# Nanobody substitutions against a Paenibacillus CARDB domain-containing protein

The target was a CARDB domain-containing protein from Paenibacillus, and the sequence used may represent just one domain of it. The site lay mostly on beta strands, where aliphatic side chains sat among polar and aromatic ones.

Target sequence: MSIFRLDAVEYGRIDARYIQSVDLTITNTGGEAFDVLIHGYYPHGVYYVGLVHAAAGATVTVPDITNQNLTFSLLLVTNINYTYSTQITVHAKNQGQLVAVFSNSDFYAIE

Starting nanobody: DVQLVESGGGLVQPGGSLRLSCAASGFTSSILFMGWFRQAPGKEREFIGAINWSGGTPFYAVSEWGRFTISRDNSKNTLYLQMNSLRPEDTAVYYCAARLNNGVINLNDWDYWGQGTLVTVSS

All structures and outcomes described here are model predictions, and none was tested experimentally. Numbering is sequential along each chain rather than following an antibody scheme. Substitutions always refer to the binder, and each candidate was built on the running best and compared with it.

## CDR2 and CDR3 across the target's strands

The first candidate combined F59R, N102Y and V104Y, and was strongly disfavored by the calculation. In the starting binder, Phe59 of CDR2 lay against the target's Asp35, Leu37, Leu51, Thr78 and Asn79. In CDR3, Asn102 hydrogen-bonded to the backbone of target His53, and Val104 touched target Val62 and Pro63. Putting a charge beside the leucines may have been costly, but the candidate could not be placed reliably, so the cause remained open.

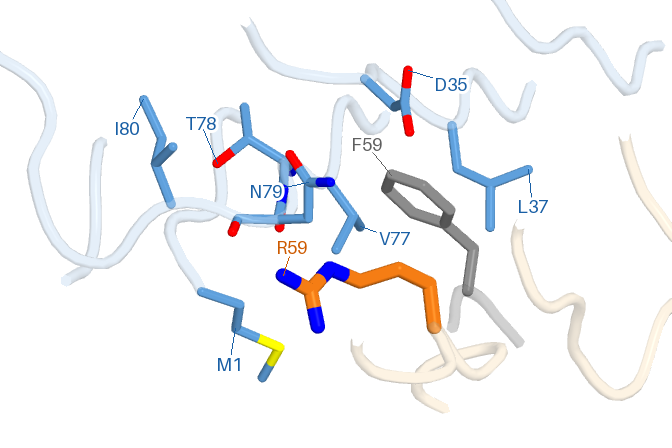
F59R is shown near target Asp35, Leu37, Thr78 and Asn79, with the old side chain in gray, the new one in orange and target residues in blue. Throughout, dashed lines are the polar contacts of just the one model drawn; a bond that most other predictions lack is treated as absent in the text.

N52D, V104R and N106R together gave a large predicted loss. The binder's Asn52 had hydrogen-bonded to target Asp35, while its Asn106 only grazed target Tyr48 and Val49. No dependable arrangement emerged for this candidate. Aspartate lacks asparagine's side-chain donor and could repel target Asp35, although either arginine might also have contributed.

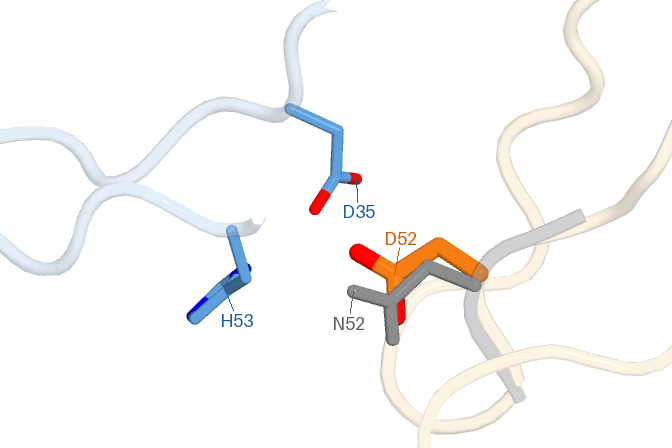
N52D is shown with target Asp35 and His53, with the variant laid onto the earlier design's pose.

Pairing N52S with I105L was predicted to diminish binding sharply. The binder's Ile105 had rested on target Gly50 and Leu51 and bonded through its backbone to target Tyr48. Serine might have fallen short of target Asp35, and leucine branches differently from isoleucine, but the modelled complex was too uncertain to confirm either explanation.

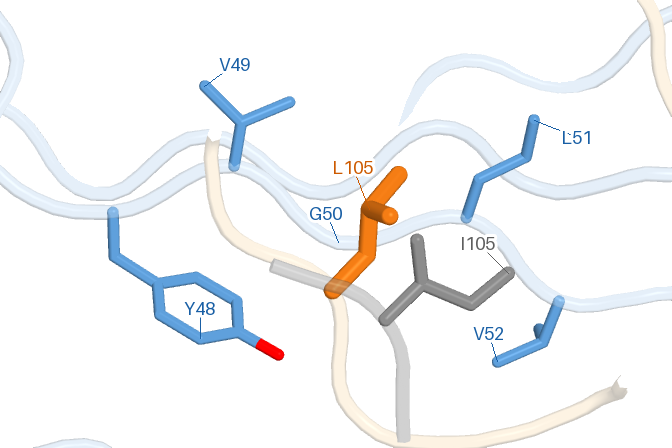
I105L is shown beside the target stretch from Tyr48 to Val52.

With F59I and L107I, the modelled interface improved greatly, and this candidate became the running best. The binder's Ile59 kept the phenylalanine's contacts with target Asp35, Leu37, Leu51 and Thr78, exchanging Asn79 for Val36. Its Ile107 lay against target Val49, as leucine had, and added a backbone-to-backbone hydrogen bond there. Elsewhere, the backbone of binder Thr57 gained a bond to target Asn79, and binder Arg99 bonded to the backbone of target Leu51. Beta-branched residues favor an extended chain, which may have helped CDR3 pair with the target strand, but neither substitution was tried alone.

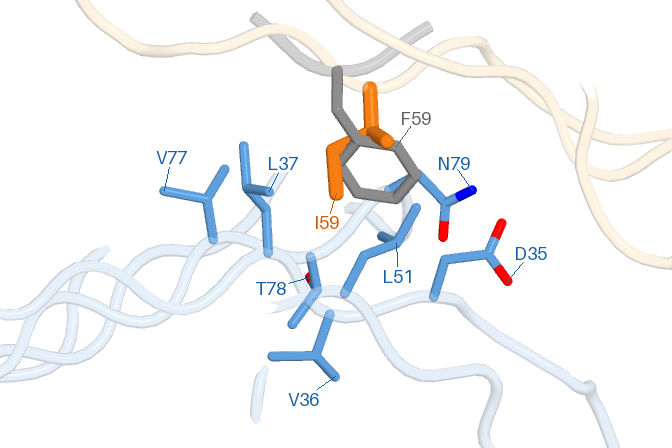
F59I is shown among target Asp35, Val36, Leu37, Leu51 and Thr78.

## Around target Leu51, Val52 and His53

The candidate carrying F33L, T57H and V104Y was predicted to bind far more weakly. Phe33 of CDR1 had spanned target Asp35, Leu51, Val52 and His53. Binder Thr57 had supplied the bond to target Asn79, whereas binder Val104 made only glancing contact by this stage. Losing the broad aromatic ring was a plausible cause, though there was no trustworthy pose to check it against.

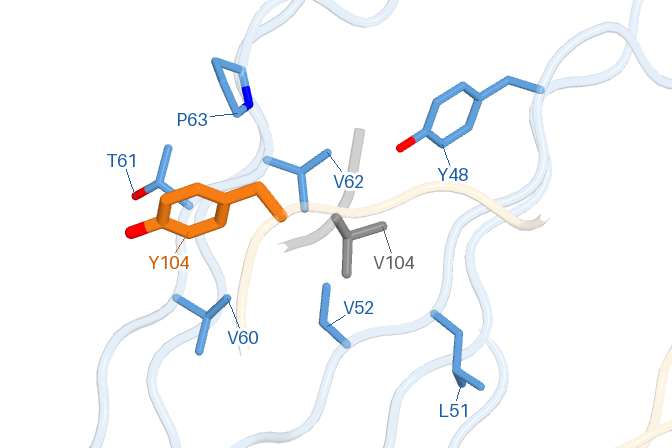
V104Y is shown with target Tyr48, Leu51, Val52 and Val62.

G103V alone produced a predicted gain and was carried forward. Glycine at this CDR3 position had no consistent contact, while valine brushed target Val52 and the stretch from Val60 to Pro63. The framework's Trp65 also picked up a contact with target Met1. Such light contacts explained the gain only partly, and valine may also have restrained a flexible loop.

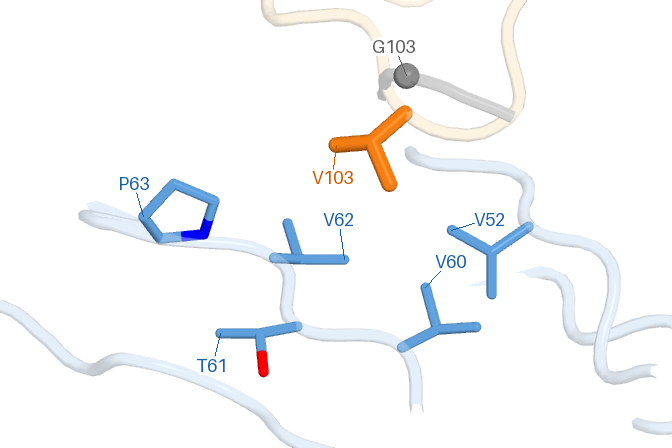
G103V is shown near target Val52, Val60, Thr61, Val62 and Pro63.

The single substitution F33H was disfavored by the calculation. Histidine still lay against target Asp35, Leu51 and His53 and added a hydrogen bond to Asp35, but it lost phenylalanine's contact with Val52. The new bond apparently did not repay the loss of nonpolar coverage and the cost of removing water from a polar ring.

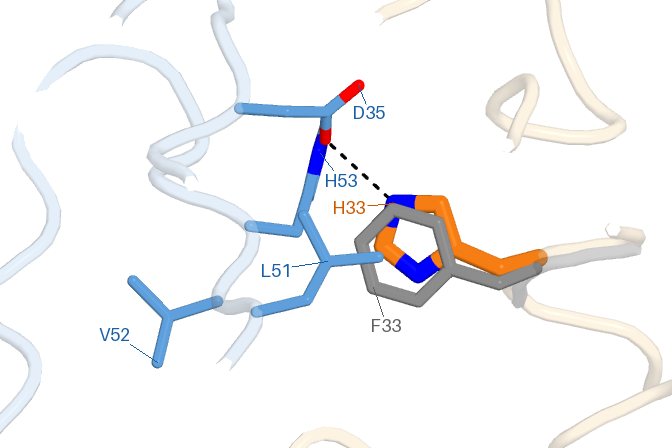
F33H is shown against target Asp35, Leu51, Val52 and His53.

When A50L, P58T and I107Y were combined, the modelled interface deteriorated severely. The binder's Ala50 and Pro58 had only skimmed target Leu51 and Asn79, respectively, while its Ile107 sat on target Val49 and Gly50. The larger leucine and tyrosine could have crowded the interface, and removing proline could have loosened CDR2. The prediction settled on no reliable binding mode that would distinguish these possibilities.

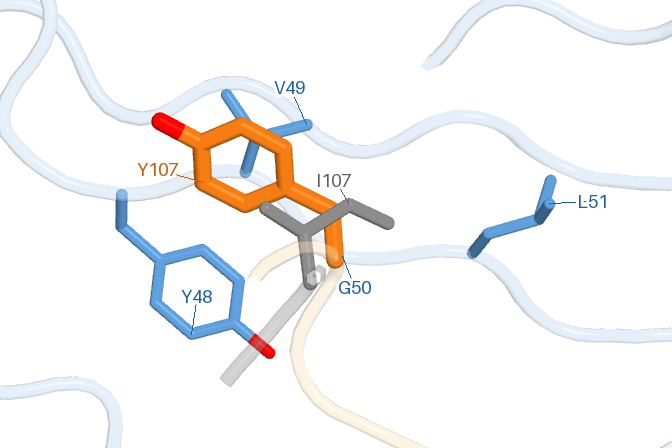
I107Y is shown beside target Tyr48, Val49, Gly50 and Leu51.

R99M left predicted binding essentially unchanged, so the running best was retained. The binder's Arg99 had touched target Leu51 and bonded to its backbone, whereas methionine made no lasting contact. Binder Leu32 also lost its contact with target His53, and binder Asn102 lost its bond to that residue's backbone. These interactions seemed to be worth little on balance.

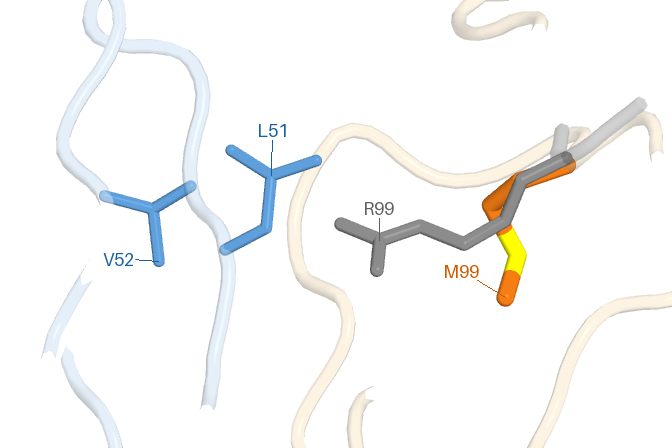
R99M is shown near target Leu51 and Val52.

F33E with T57N brought a large predicted loss. The candidate had no credible placement, so the fate of the backbone bond from binder position 57 to target Asn79 was unknown. Glutamate at binder position 33 would have replaced the ring covering target Leu51 and Val52 with a negative charge near target Asp35, probably a poor exchange.

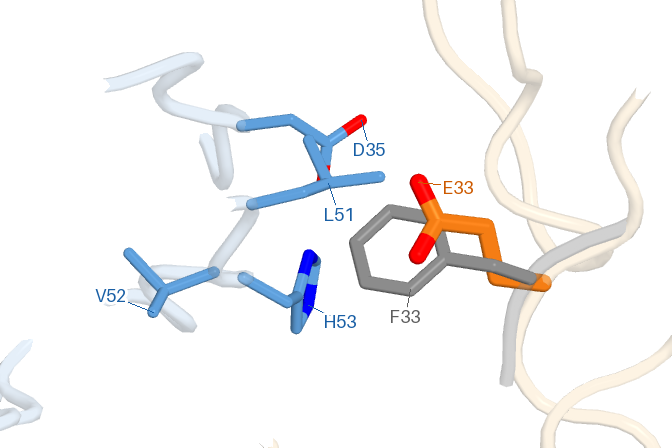
F33E is shown with target Asp35, Leu51, Val52 and His53, with the variant laid onto the earlier design's pose.

## The patches at target Leu37 and Val49

On its own, I59P was predicted to diminish binding. Isoleucine had covered target Asp35, Val36, Leu37 and Thr78, but proline maintained none of those contacts. The bond from binder Thr57 to target Asn79 disappeared, as did the contact between binder Trp65 and target Met1. New contacts from binder Asn52 to target Asp35 and from binder Val62 to target Leu37 apparently did not compensate. Proline's short reach and constrained backbone may both have mattered.

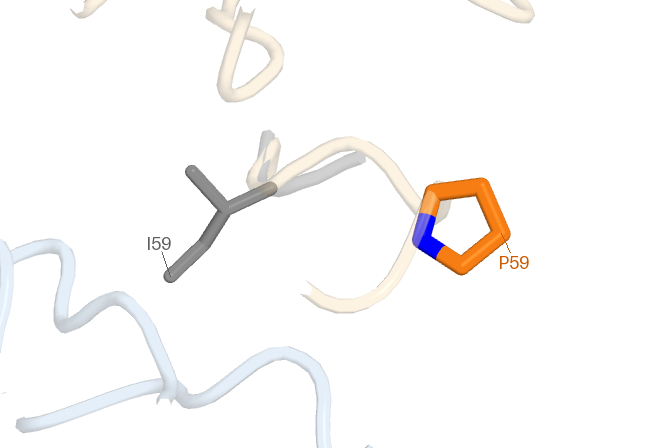
I59P is shown with the old binder laid onto the new pose and no target residue close enough to draw.

The calculation strongly disfavored the combination of I59V, V104A and I107E. The binder's smaller Val59 touched only target Leu37 and Asn79, and its Glu107 no longer engaged target Val49 and Gly50. Binder Ala104 gained a backbone bond to target Tyr48 and a contact with target Val62, while binder Phe47 and Asn52 reached target Val49 and Asp35, respectively. The lost isoleucine packing probably outweighed these additions.

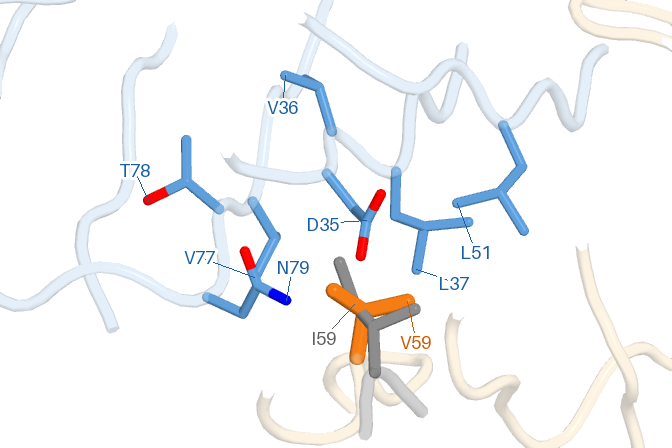
I59V is shown among target Asp35, Val36, Leu37, Thr78 and Asn79.

A candidate with R99L and I107L was predicted to bind much more weakly. The binder's Leu99 lost arginine's interactions with target Leu51, and its Leu107 kept target Val49 but not Gly50. Binder Asn102 lost its bond to target His53, although binder Val104 gained contacts with target Val52 and Val62. Since R99M had shed the same hydrogen bonds harmlessly, the altered branching at position 107 was the likelier cause, though it was not isolated.

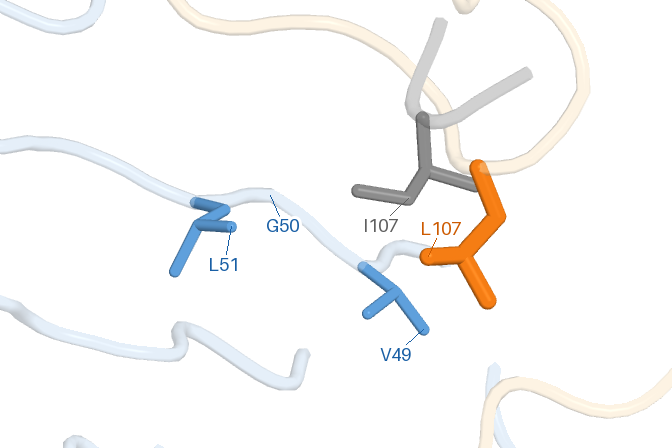
I107L is shown beside target Val49, Gly50 and Leu51.

R99G and I107T together led to a large predicted loss. Neither new residue held a steady contact, so the packing these positions had provided on target Val49, Gly50 and Leu51 was gone. Threonine is beta-branched like isoleucine but smaller and polar, suggesting that branching alone was insufficient. Glycine may also have made CDR3 more flexible.

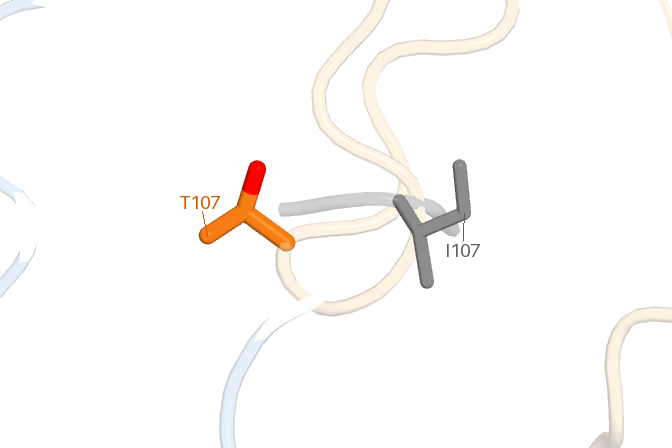
I107T is shown with the old binder laid onto the new pose, without any target residue near enough to appear.

## CDR1 and CDR2 near target His53 and Asn79

With F33Y and V104F, the modelled interface deteriorated greatly. The binder's Tyr33 behaved as histidine had, bonding to target Asp35 while losing target Val52. Its Phe104, despite being bulkier than valine, only brushed target Tyr48, Gly50, Leu51 and Val62, and binder Trp110 lost its contact with target Leu51. Either substitution could have disturbed the fit along this strand.

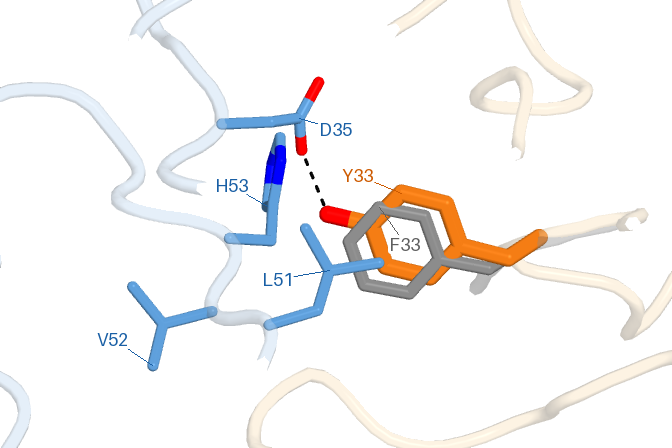
F33Y is shown against target Asp35, Leu51, Val52 and His53.

L32P, T57V and R99E were jointly predicted to boost binding, and all three entered the running best. The binder's Val57 preserved the backbone bond to target Asn79 and also nestled against that residue, with a methyl group in place of threonine's hydroxyl. Binder Pro32 and Glu99 gave up their predecessors' contacts with target His53 and Leu51, respectively. Binder Ser54 gained a hydrogen bond to target His53, while binder Asn102 lost its earlier bond to that residue's backbone and binder Trp65 left target Met1. A better CDR2 fit may have outweighed the losses, but no single substitution could be credited.

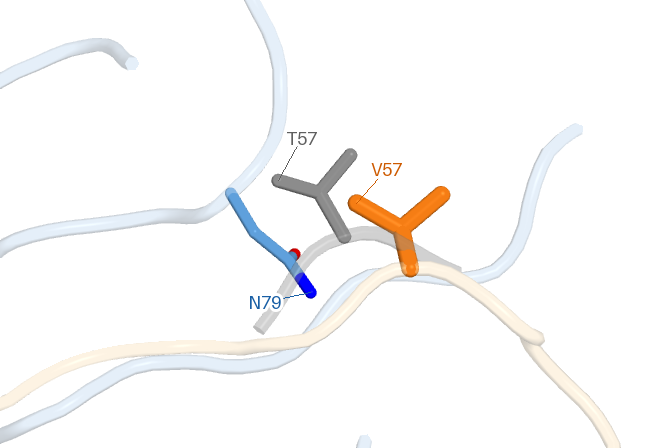
T57V is shown next to target Asn79.

The candidate combining N52S, V57W and I107F was strongly disfavored by the calculation. The binder's Ser52 touched target His53, as asparagine had. Its Trp57 kept the backbone bond to target Asn79 but lost valine's packing. Binder Phe107 extended beyond target Val49 and Leu51 to Leu37 and Gly50, yet lost the backbone pairing with Val49, and binder Ile105 lost its bond to target Tyr48. The ring may have won extra contact by pushing CDR3 out of alignment.

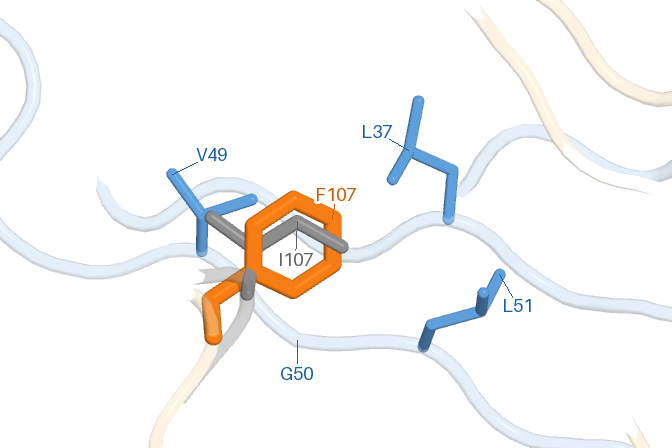
I107F is shown among target Leu37, Val49, Gly50 and Leu51.

## The whole interface

The best design overall carried L32P, T57V, F59I, R99E, G103V and L107I. It was predicted to bind far more tightly than the start, and its interface was modelled with confidence.

Final nanobody: DVQLVESGGGLVQPGGSLRLSCAASGFTSSIPFMGWFRQAPGKEREFIGAINWSGGVPIYAVSEWGRFTISRDNSKNTLYLQMNSLRPEDTAVYYCAAELNNVVININDWDYWGQGTLVTVSS

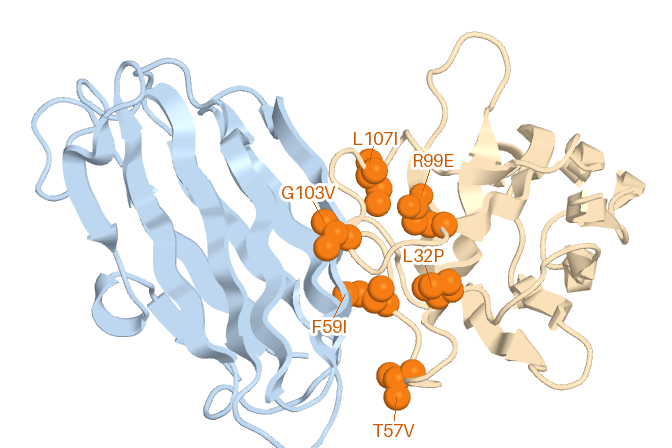
The final complex is shown with the target in pale blue, the binder in pale orange and side chains that differ from the start as orange spheres.

The predictions favored a CDR3 running along the target strand, with binder Asn102, Val104 and Ile107 making backbone-to-backbone bonds to target His53, Leu51 and Val49, respectively. The backbone bond from binder Ile105 to target Tyr48 and the contact between binder Trp110 and target Leu51 accompanied this pairing. Valine was preferred to glycine at binder position 103, where it ended up against target Val52. Position 107 appeared to want a medium-sized, nonpolar, beta-branched side chain, although it was never changed alone.

Beside that strand, the calculation favored phenylalanine at binder position 33, covering target Asp35 and Leu51 through His53, and isoleucine at position 59, on the patch around target Leu37. Valine suited binder position 57 in combination, and position 99 did not need to touch the target. The clearest things to avoid were histidine at 33 and proline at 59. The combined substitutions argued more tentatively against other replacements of binder Phe33, against changing its Asn52 or Val104, and against leucine or polar, charged or aromatic side chains at 107.